Student: The target is a MaoC-like domain-containing protein from Actinomycetes.

Target sequence: MTTMLSPAVGDSLPEFTRTTDFAHWNRYAAVNDEFVPIHMDEEAGRAAGYSGAFGMGNLQWAYLHNLVRDWLGGAGRIVSLRCQFRAVNTRGMTVCARGTVTAVRVEDGVRLVDLDVWTEDQDGNQIAPGKAVVELD

Starting binder: NYFFFFFWDEDDDSLWLSFESFPPSSGDPLEEAEQQLEEIKENYRNLYKKIKSPRLKALLEEFYKEIASVFLSEIRRLRKQQQ

Here is the predicted structure of the unmutated complex.
Amino acid sequence: MTTMLSPAVGDSLPEFTRTTDFAHWNRYAAVNDEFVPIHMDEEAGRAAGYSGAFGMGNLQWAYLHNLVRDWLGGAGRIVSLRCQFRAVNTRGMTVCARGTVTAVRVEDGVRLVDLDVWTEDQDGNQIAPGKAVVELD
Amino acid sequence: NYFFFFFWDEDDDSLWLSFESFPPSSGDPLEEAEQQLEEIKENYRNLYKKIKSPRLKALLEEFYKEIASVFLSEIRRLRKQQQ
């Protein structure tokens, strides 16, 4: 049972942190709504990359998705997620995904939350900034 | 229904991936999936020509392959369902 989520502008999402030695590429089944059932966090360490190549963007996308999904829980759905890939070497890094609530609004009876999201390395250098919108149940 | 597209920001030489989800339409799910695959394929081809950075080209190709694979799997499933 998911606790009721009561977001306010300025709230920080619980951080999501991974050591990038976890060589993993994700299937981004965001192409279908089963993306939620895939549970990116369980699969982050198990997926294999293409022919030994690992893209920094794949990891950053997955981390941002997990950040938002973990915060949202069962309280709603991700309406949109976008991020910029600035490409950094992920090997040996500790990557932390962070986010803040930038707006809470109601449109046609639907509660929406706007988020700024980003990943950064252990030194605070931003890797993949982005934005998300979620719909609350 | 889901929608992906790539955007190249020439000013800072960066690549964006955008994902949007919306309620199922009343249209044919197979035709929608095929159209979405064609749209992301065209988007990929156009950006691949324009981007000069080998790093960004590799990233774009990597994401495109993942997205296309998911759409192809969904199309295969829907075709089987419609036999």
């Amino acid at each position: 049972m998911t606790t009721m989520l009561s977001p306010a502008v300025g709230d920080s999402l619980p951080e999501f942190t991974r050591t990038t030695d976890f060589a993993h590429w994700n299937r981004y089944a965001a192409v279908n709504d089963e993306f939620v059932p895939i549970h990116m966090d369980e699969e982050a360490g198990r997926a294999a990359g293409y022919s030994g190549a690992f893209g920094m963007g794949n990891l950053q996308w997955a981390y941002l998705h997990n950040l938002v999904r973990d915060w949202l829980g069962g309280a709603g759905r991700i309406v949109s997620l976008r991020c910029q890939f600035r490409a950094v070497n992920t090997r040996g890094m500790t990557v932390c995904a962070r986010g803040t609530v930038t707006a809470v609004r109601v449109e046609d009876g639907v509660r929406l939350v706007d988020l700024d999201v980003w990943t950064e390395d252990q030194d605070g250098n931003q890797i993949a900034p982005g934005k998300a919108v979620v719909e609350l149940d | 229904n889901y929608f992906f597209f790539f955007f190249w920001d020439e000013d800072d030489d960066s690549l964006w991936l955008s994902f949007e989800s919306f309620p199922p339409s009343s249209g044919d799910p197979l035709e929608e999936a095929e159209q979405q695959l064609e749209e992301i394929k065209e988007n990929y081809r156009n950006l691949y020509k324009k981007i000069k950075s080998p790093r960004l080209k590799a990233l774009l190709e990597e994401f495109y392959k993942e997205i296309a694979s998911v759409f192809l799997s969904e199309i295969r499933r829907l075709r089987k369902q419609q036999q």

Tutor: All structures and outcomes here are predicted rather than measured, so real binding may differ.

Student: What does E20T/S21M do? Binder E20 only grazes target V79 and S80, while S21 hydrogen-bonds to target R77 and the backbones of I78 and V79.

Tutor: The variant ranks lower, so the start remains the parent sequence. T20 stays peripheral, the binder shifts, and M21 keeps only the backbone bond to V79. Losing the serine hydroxyl is the likely cost.

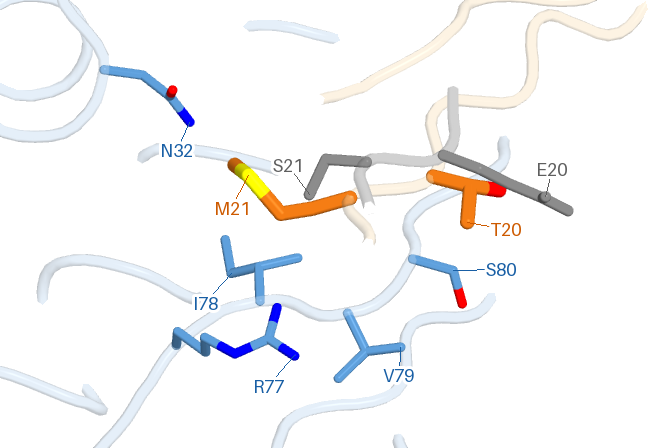
E20T/S21M near target R77, I78, V79 and S80, with old side chains gray, new ones orange and target residues blue. Throughout, dashed lines are the polar contacts of just the one model drawn; the description keeps to bonds found in a majority of the models.

Student: And Y2I/L17Q? Binder Y2 has no stable contact; L17 rests against target W61 and F85 and pairs its backbone with C83.

Tutor: Computed binding goes down, and the binder cannot be placed reliably. A polar amide probably suits that aromatic patch poorly, though Y2I may contribute.

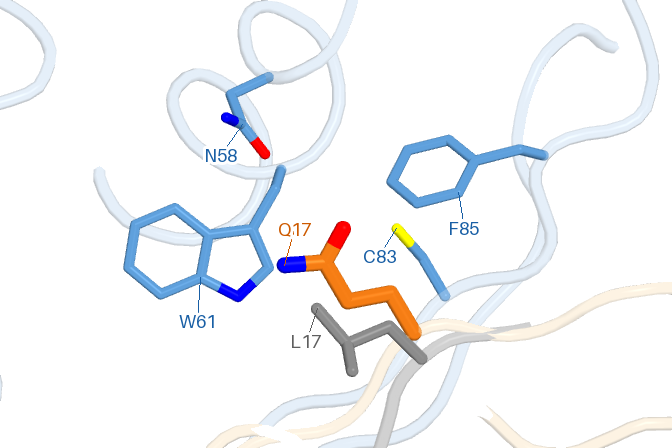
L17Q beside target N58, W61, C83 and F85.

Student: What about L17I/E66M? Binder E66 lies against target Y50.

Tutor: The ranking is essentially unchanged, and the parent sequence stays. I17 keeps target C83 and F85 but loses W61, M66 meets target N58, and binder L59 leaves F85. A similarly sized hydrophobic residue seems tolerable at 17.

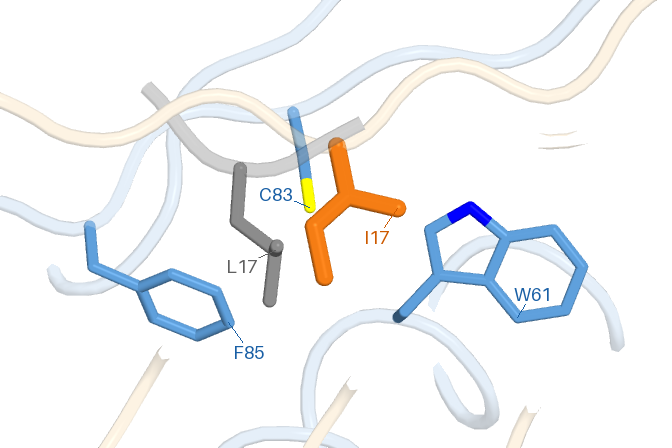
L17I with target W61, C83 and F85.

Student: How does L56F/F63L fare? Binder L56 makes no lasting contact, and F63, on the same helix, touches target G57, N58, W61 and F85.

Tutor: It ranks far higher and becomes the parent sequence. F56 brushes target Y50 and F85, L63 retains N58 and F85, and binder S21 gains a backbone hydrogen bond to target R77. The smaller leucine may seat the helix more comfortably, but neither mutation is tested alone.

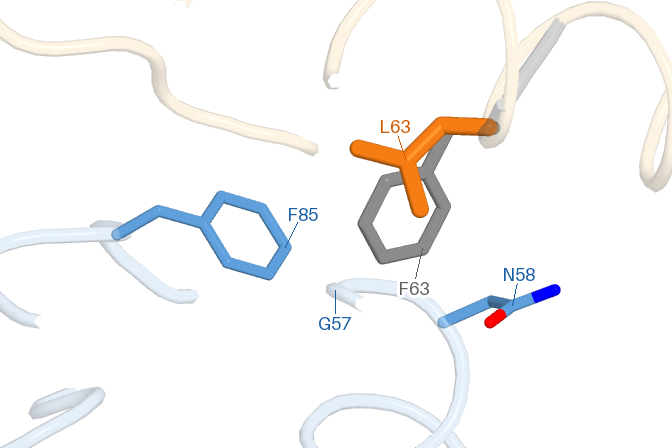
F63L near target G57, N58 and F85, with the old binder overlaid on the new pose.

Student: What happens with L15I/S21L? Binder L15 pairs its backbone with target F85, and S21 bonds to target R77 and V79.

Tutor: Computed binding falls sharply, with no dependable pose to inspect. Leucine lacks serine's hydroxyl and needs more room, which may matter, as may the altered branching at 15.

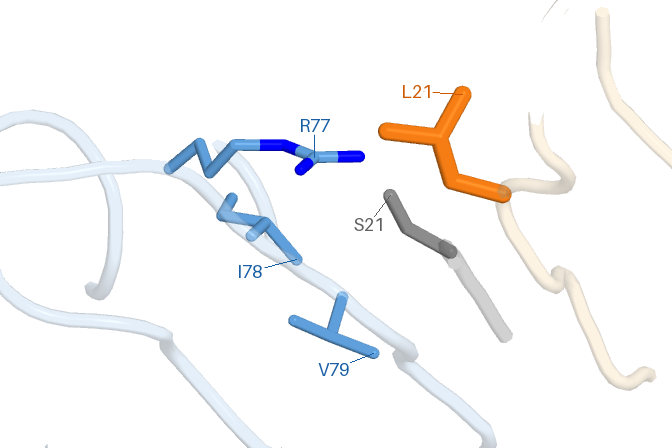
S21L beside target R77, I78 and V79.

Student: And F19M/E66N? Binder F19 touches target W61 and S80 and pairs with the L81 backbone. Binder E66 sits near target E34, another negative charge.

Tutor: Computed binding goes up, and both mutations are kept. In a shifted pose, M19 retains W61 and L81, while N66 contacts target W25 and I38 and hydrogen-bonds to N58. Binder Y2 now reaches target I78. The neutral amide plausibly relieves repulsion, and flexible methionine may ease the rearrangement.

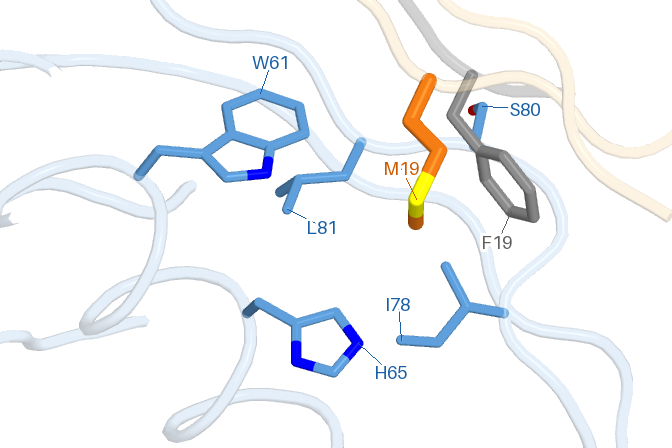
F19M among target W61, H65, I78, S80 and L81.

Student: What of W16F/S21L? Binder W16 covers target R82, C83 and Q84, and S21 still bonds to R77 and V79.

Tutor: This variant ranks lower. F16 touches only Q84, and L21 leans on R77 without hydrogen-bonding to it. As the binder moves, its E62 and N66 lose their bonds to target N58. Every replacement of S21 so far accompanies a decline, suggesting that its small polar side chain matters.

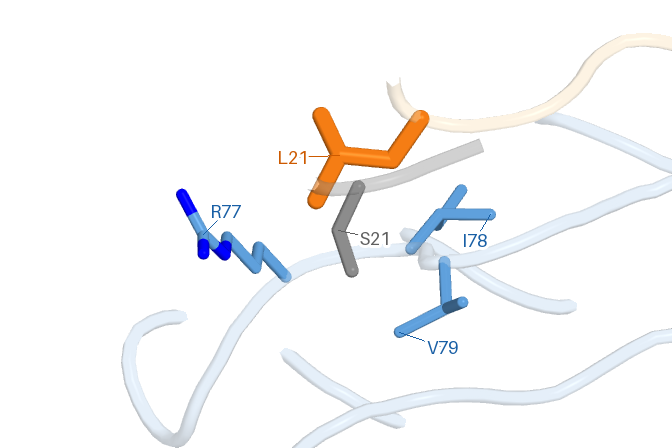
S21L with target R77, I78 and V79.

Student: How about L59Y/E62M? Binder L59 touches target F85; E62 sits against target G55 and hydrogen-bonds to N58.

Tutor: It ranks below the parent sequence. The pose changes, with Y59 adding target F54 and a bond to the G57 backbone, and M62 touching only F54. These gains apparently cannot replace the polar bonds to N58.

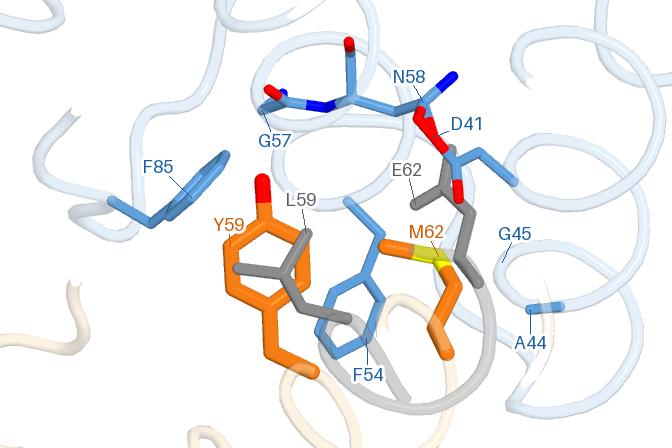
L59Y/E62M near target F54, G57, N58 and F85.

Student: And F4M/E62P? Binder F4 rests on target W61, and E62 has those same G55 and N58 contacts.

Tutor: There is a large drop in computed binding. M4 still meets W61, but the binder shifts and P62 touches target V36 instead. Proline cannot reproduce glutamate's side-chain bonds and probably distorts the helix too.

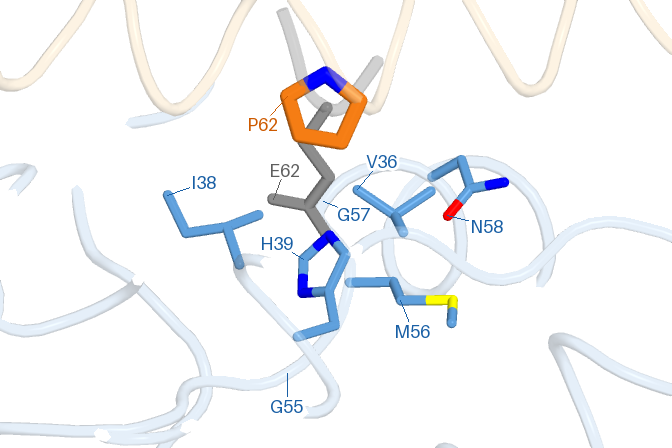
E62P among target V36, G55, G57 and N58.

Student: What does L15F/E62V give? Binder L15 offers only its backbone bond to target F85, while E62 holds target N58.

Tutor: Computed binding goes down. F15 adds packing against F85, but V62 meets target F54 instead of N58, and in the altered pose binder Y2 loses target I78. Removing E62's hydrogen bonds is again the likeliest explanation.

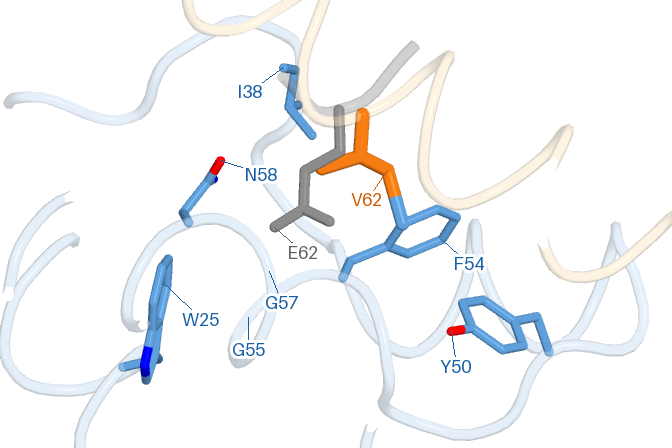
E62V near target Y50, F54, G55 and N58.

Student: What about M19Q/E20V? Binder M19 contacts target W61 and pairs with L81; E20 skims target V79 and S80.

Tutor: The variant ranks about level and is not carried forward. Q19 keeps both contacts, adds target F35 and hydrogen-bonds to target H65, while V20 remains marginal. The new bond may only repay the cost of taking an amide out of water.

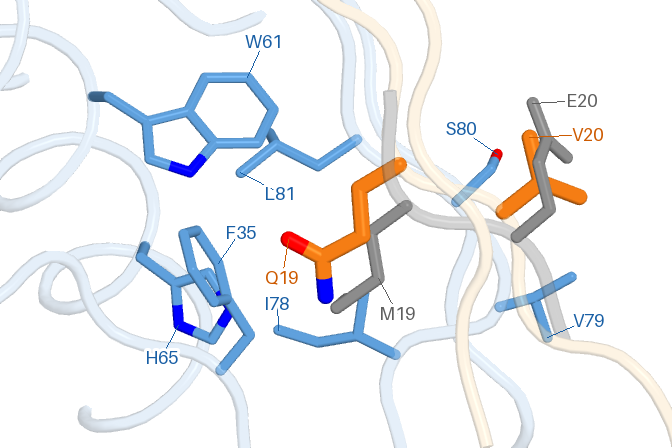
M19Q/E20V with target F35, W61, H65, V79, S80 and L81.

Student: And W16H/L17W? Binder W16 spans target R82 to Q84, and L17 touches target W61 and pairs with C83.

Tutor: It ranks far lower, and its placement is too uncertain to read contacts from. Tryptophan may be too bulky at 17, although histidine also offers less packing surface at 16.

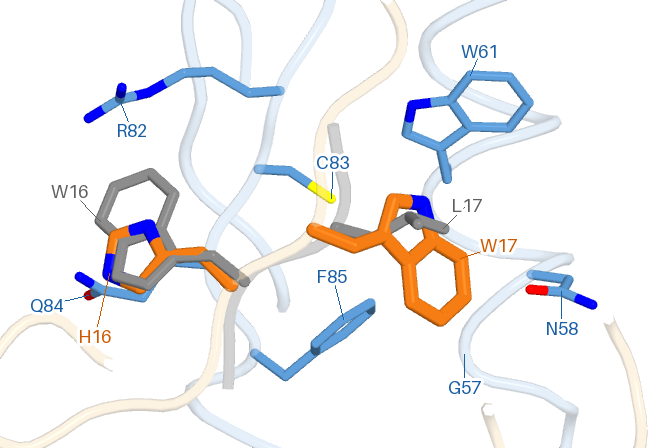
W16H/L17W beside target W61, R82, C83, Q84 and F85.

Student: How does F7Q/W16F do? Binder F7 has no consistent contact, and W16 lies across that same target stretch.

Tutor: This one ranks higher and becomes the parent sequence. Binder Q7 and S18 both gain hydrogen bonds to target R82, F16 retains R82 and Q84, and binder E62 bonds to the target G57 backbone. A smaller ring may let polar partners approach the arginine. The result also suggests that S21L was the liability in W16F/S21L.

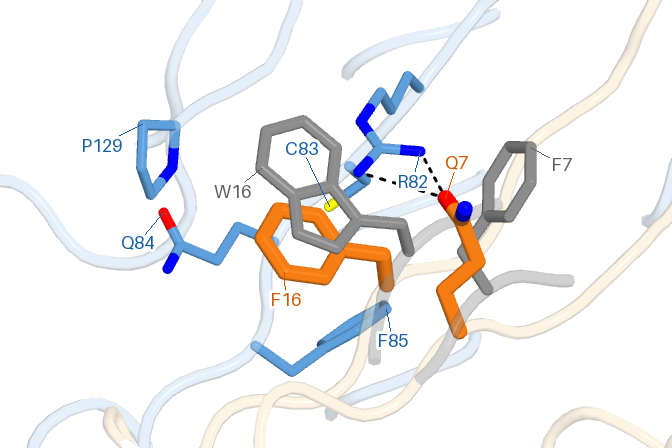
F7Q/W16F near target R82, C83 and Q84.

Student: What happens with L15W/N66T? Binder L15 pairs with target F85, and N66 now rests against target M40 and N58.

Tutor: Computed binding goes down steeply. W15 adds packing against F85, but the pose moves, T66 hardly reaches N58, and binder E62 loses its bonds to the target G57 and N58 backbones. Either bulk at 15 or a beta-branched residue in the helix could be responsible.

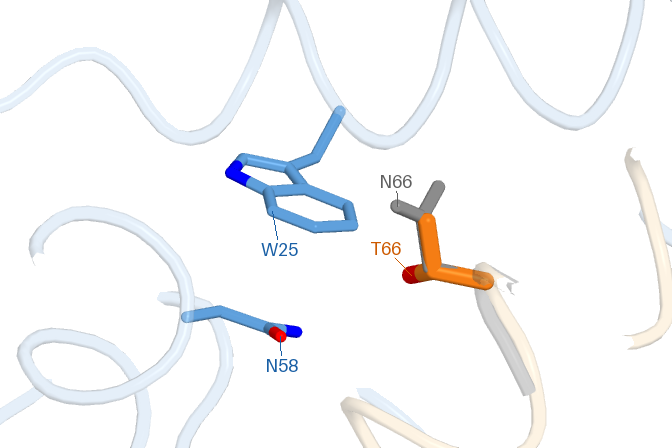
N66T near target W25 and N58, with the old binder overlaid on the new pose.

Student: And F5Y/L17A? Binder F5 just brushes target R82, while L17 meets target W61 and C83.

Tutor: The variant ranks lower. Y5 remains peripheral, and A17 keeps both contacts and even touches target F85, so the contacts alone don't explain it. Alanine may simply fill the space less well.

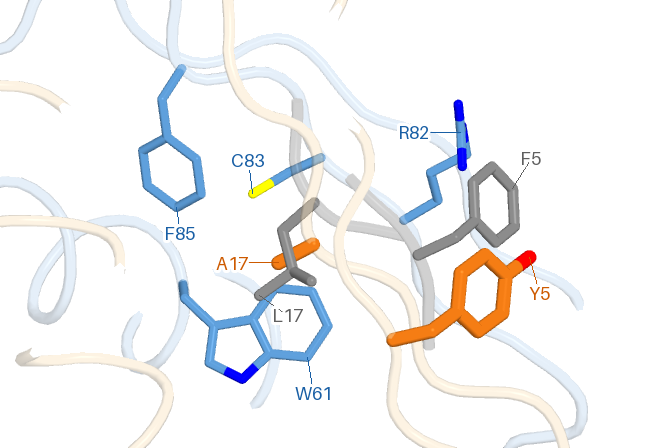
F5Y/L17A with target W61, R82, C83 and F85.

Student: What about F4Y/D13R? Binder F4 lies against target W61, and D13 lightly touches target F85, R86 and A87.

Tutor: Computed binding holds roughly steady, so the parent sequence stays. Y4 keeps W61 and R13 remains at the fringe. Binder D12 gains a salt bridge to target R86, while binder F56 loses target F85. Both mutations appear tolerated.

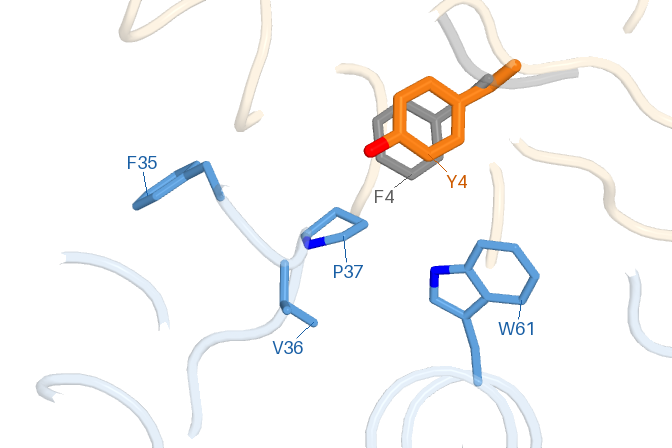
F4Y beside target F35, V36, P37 and W61.

Student: Which design comes out best overall?

Tutor: The one combining L56F/F63L, F19M/E66N and F7Q/W16F. It ranks far higher than the start, and its interface is predicted with confidence.

Final binder: NYFFFFQWDEDDDSLFLSMESFPPSSGDPLEEAEQQLEEIKENYRNLYKKIKSPRFKALLEELYKNIASVFLSEIRRLRKQQQ

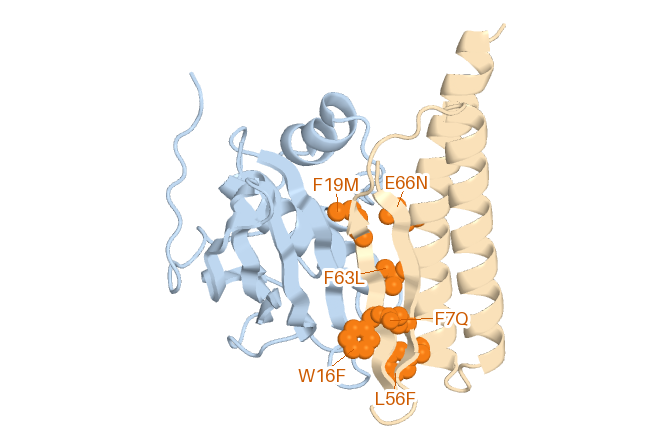
The final complex, with the target pale blue, the binder pale orange and side chains that differ from the start as orange spheres.

Student: So what does this target want from a binder?

Tutor: The predictions favor a binder strand whose positions 15, 17, 19 and 21 pair backbones with target F85, C83, L81 and V79. Along it, they favor leucine at 15, a medium-sized hydrophobic residue at 17 and flexible methionine or glutamine at 19 against target W61, and serine at 21 beside target R77. Binder F16, with polar Q7 and S18, engages target R82, while binder rings at 2 and 4 meet target I78 and W61.

On the binder helix, they favor F56, L59 and L63 around target F85, with glutamate at 62 and neutral asparagine at 66 near target N58. They argue against nonpolar replacements at 21 or 62, large rings at 15, and tiny, polar or oversized residues at 17. Because the mutations come in pairs, each of these single-position preferences remains an inference.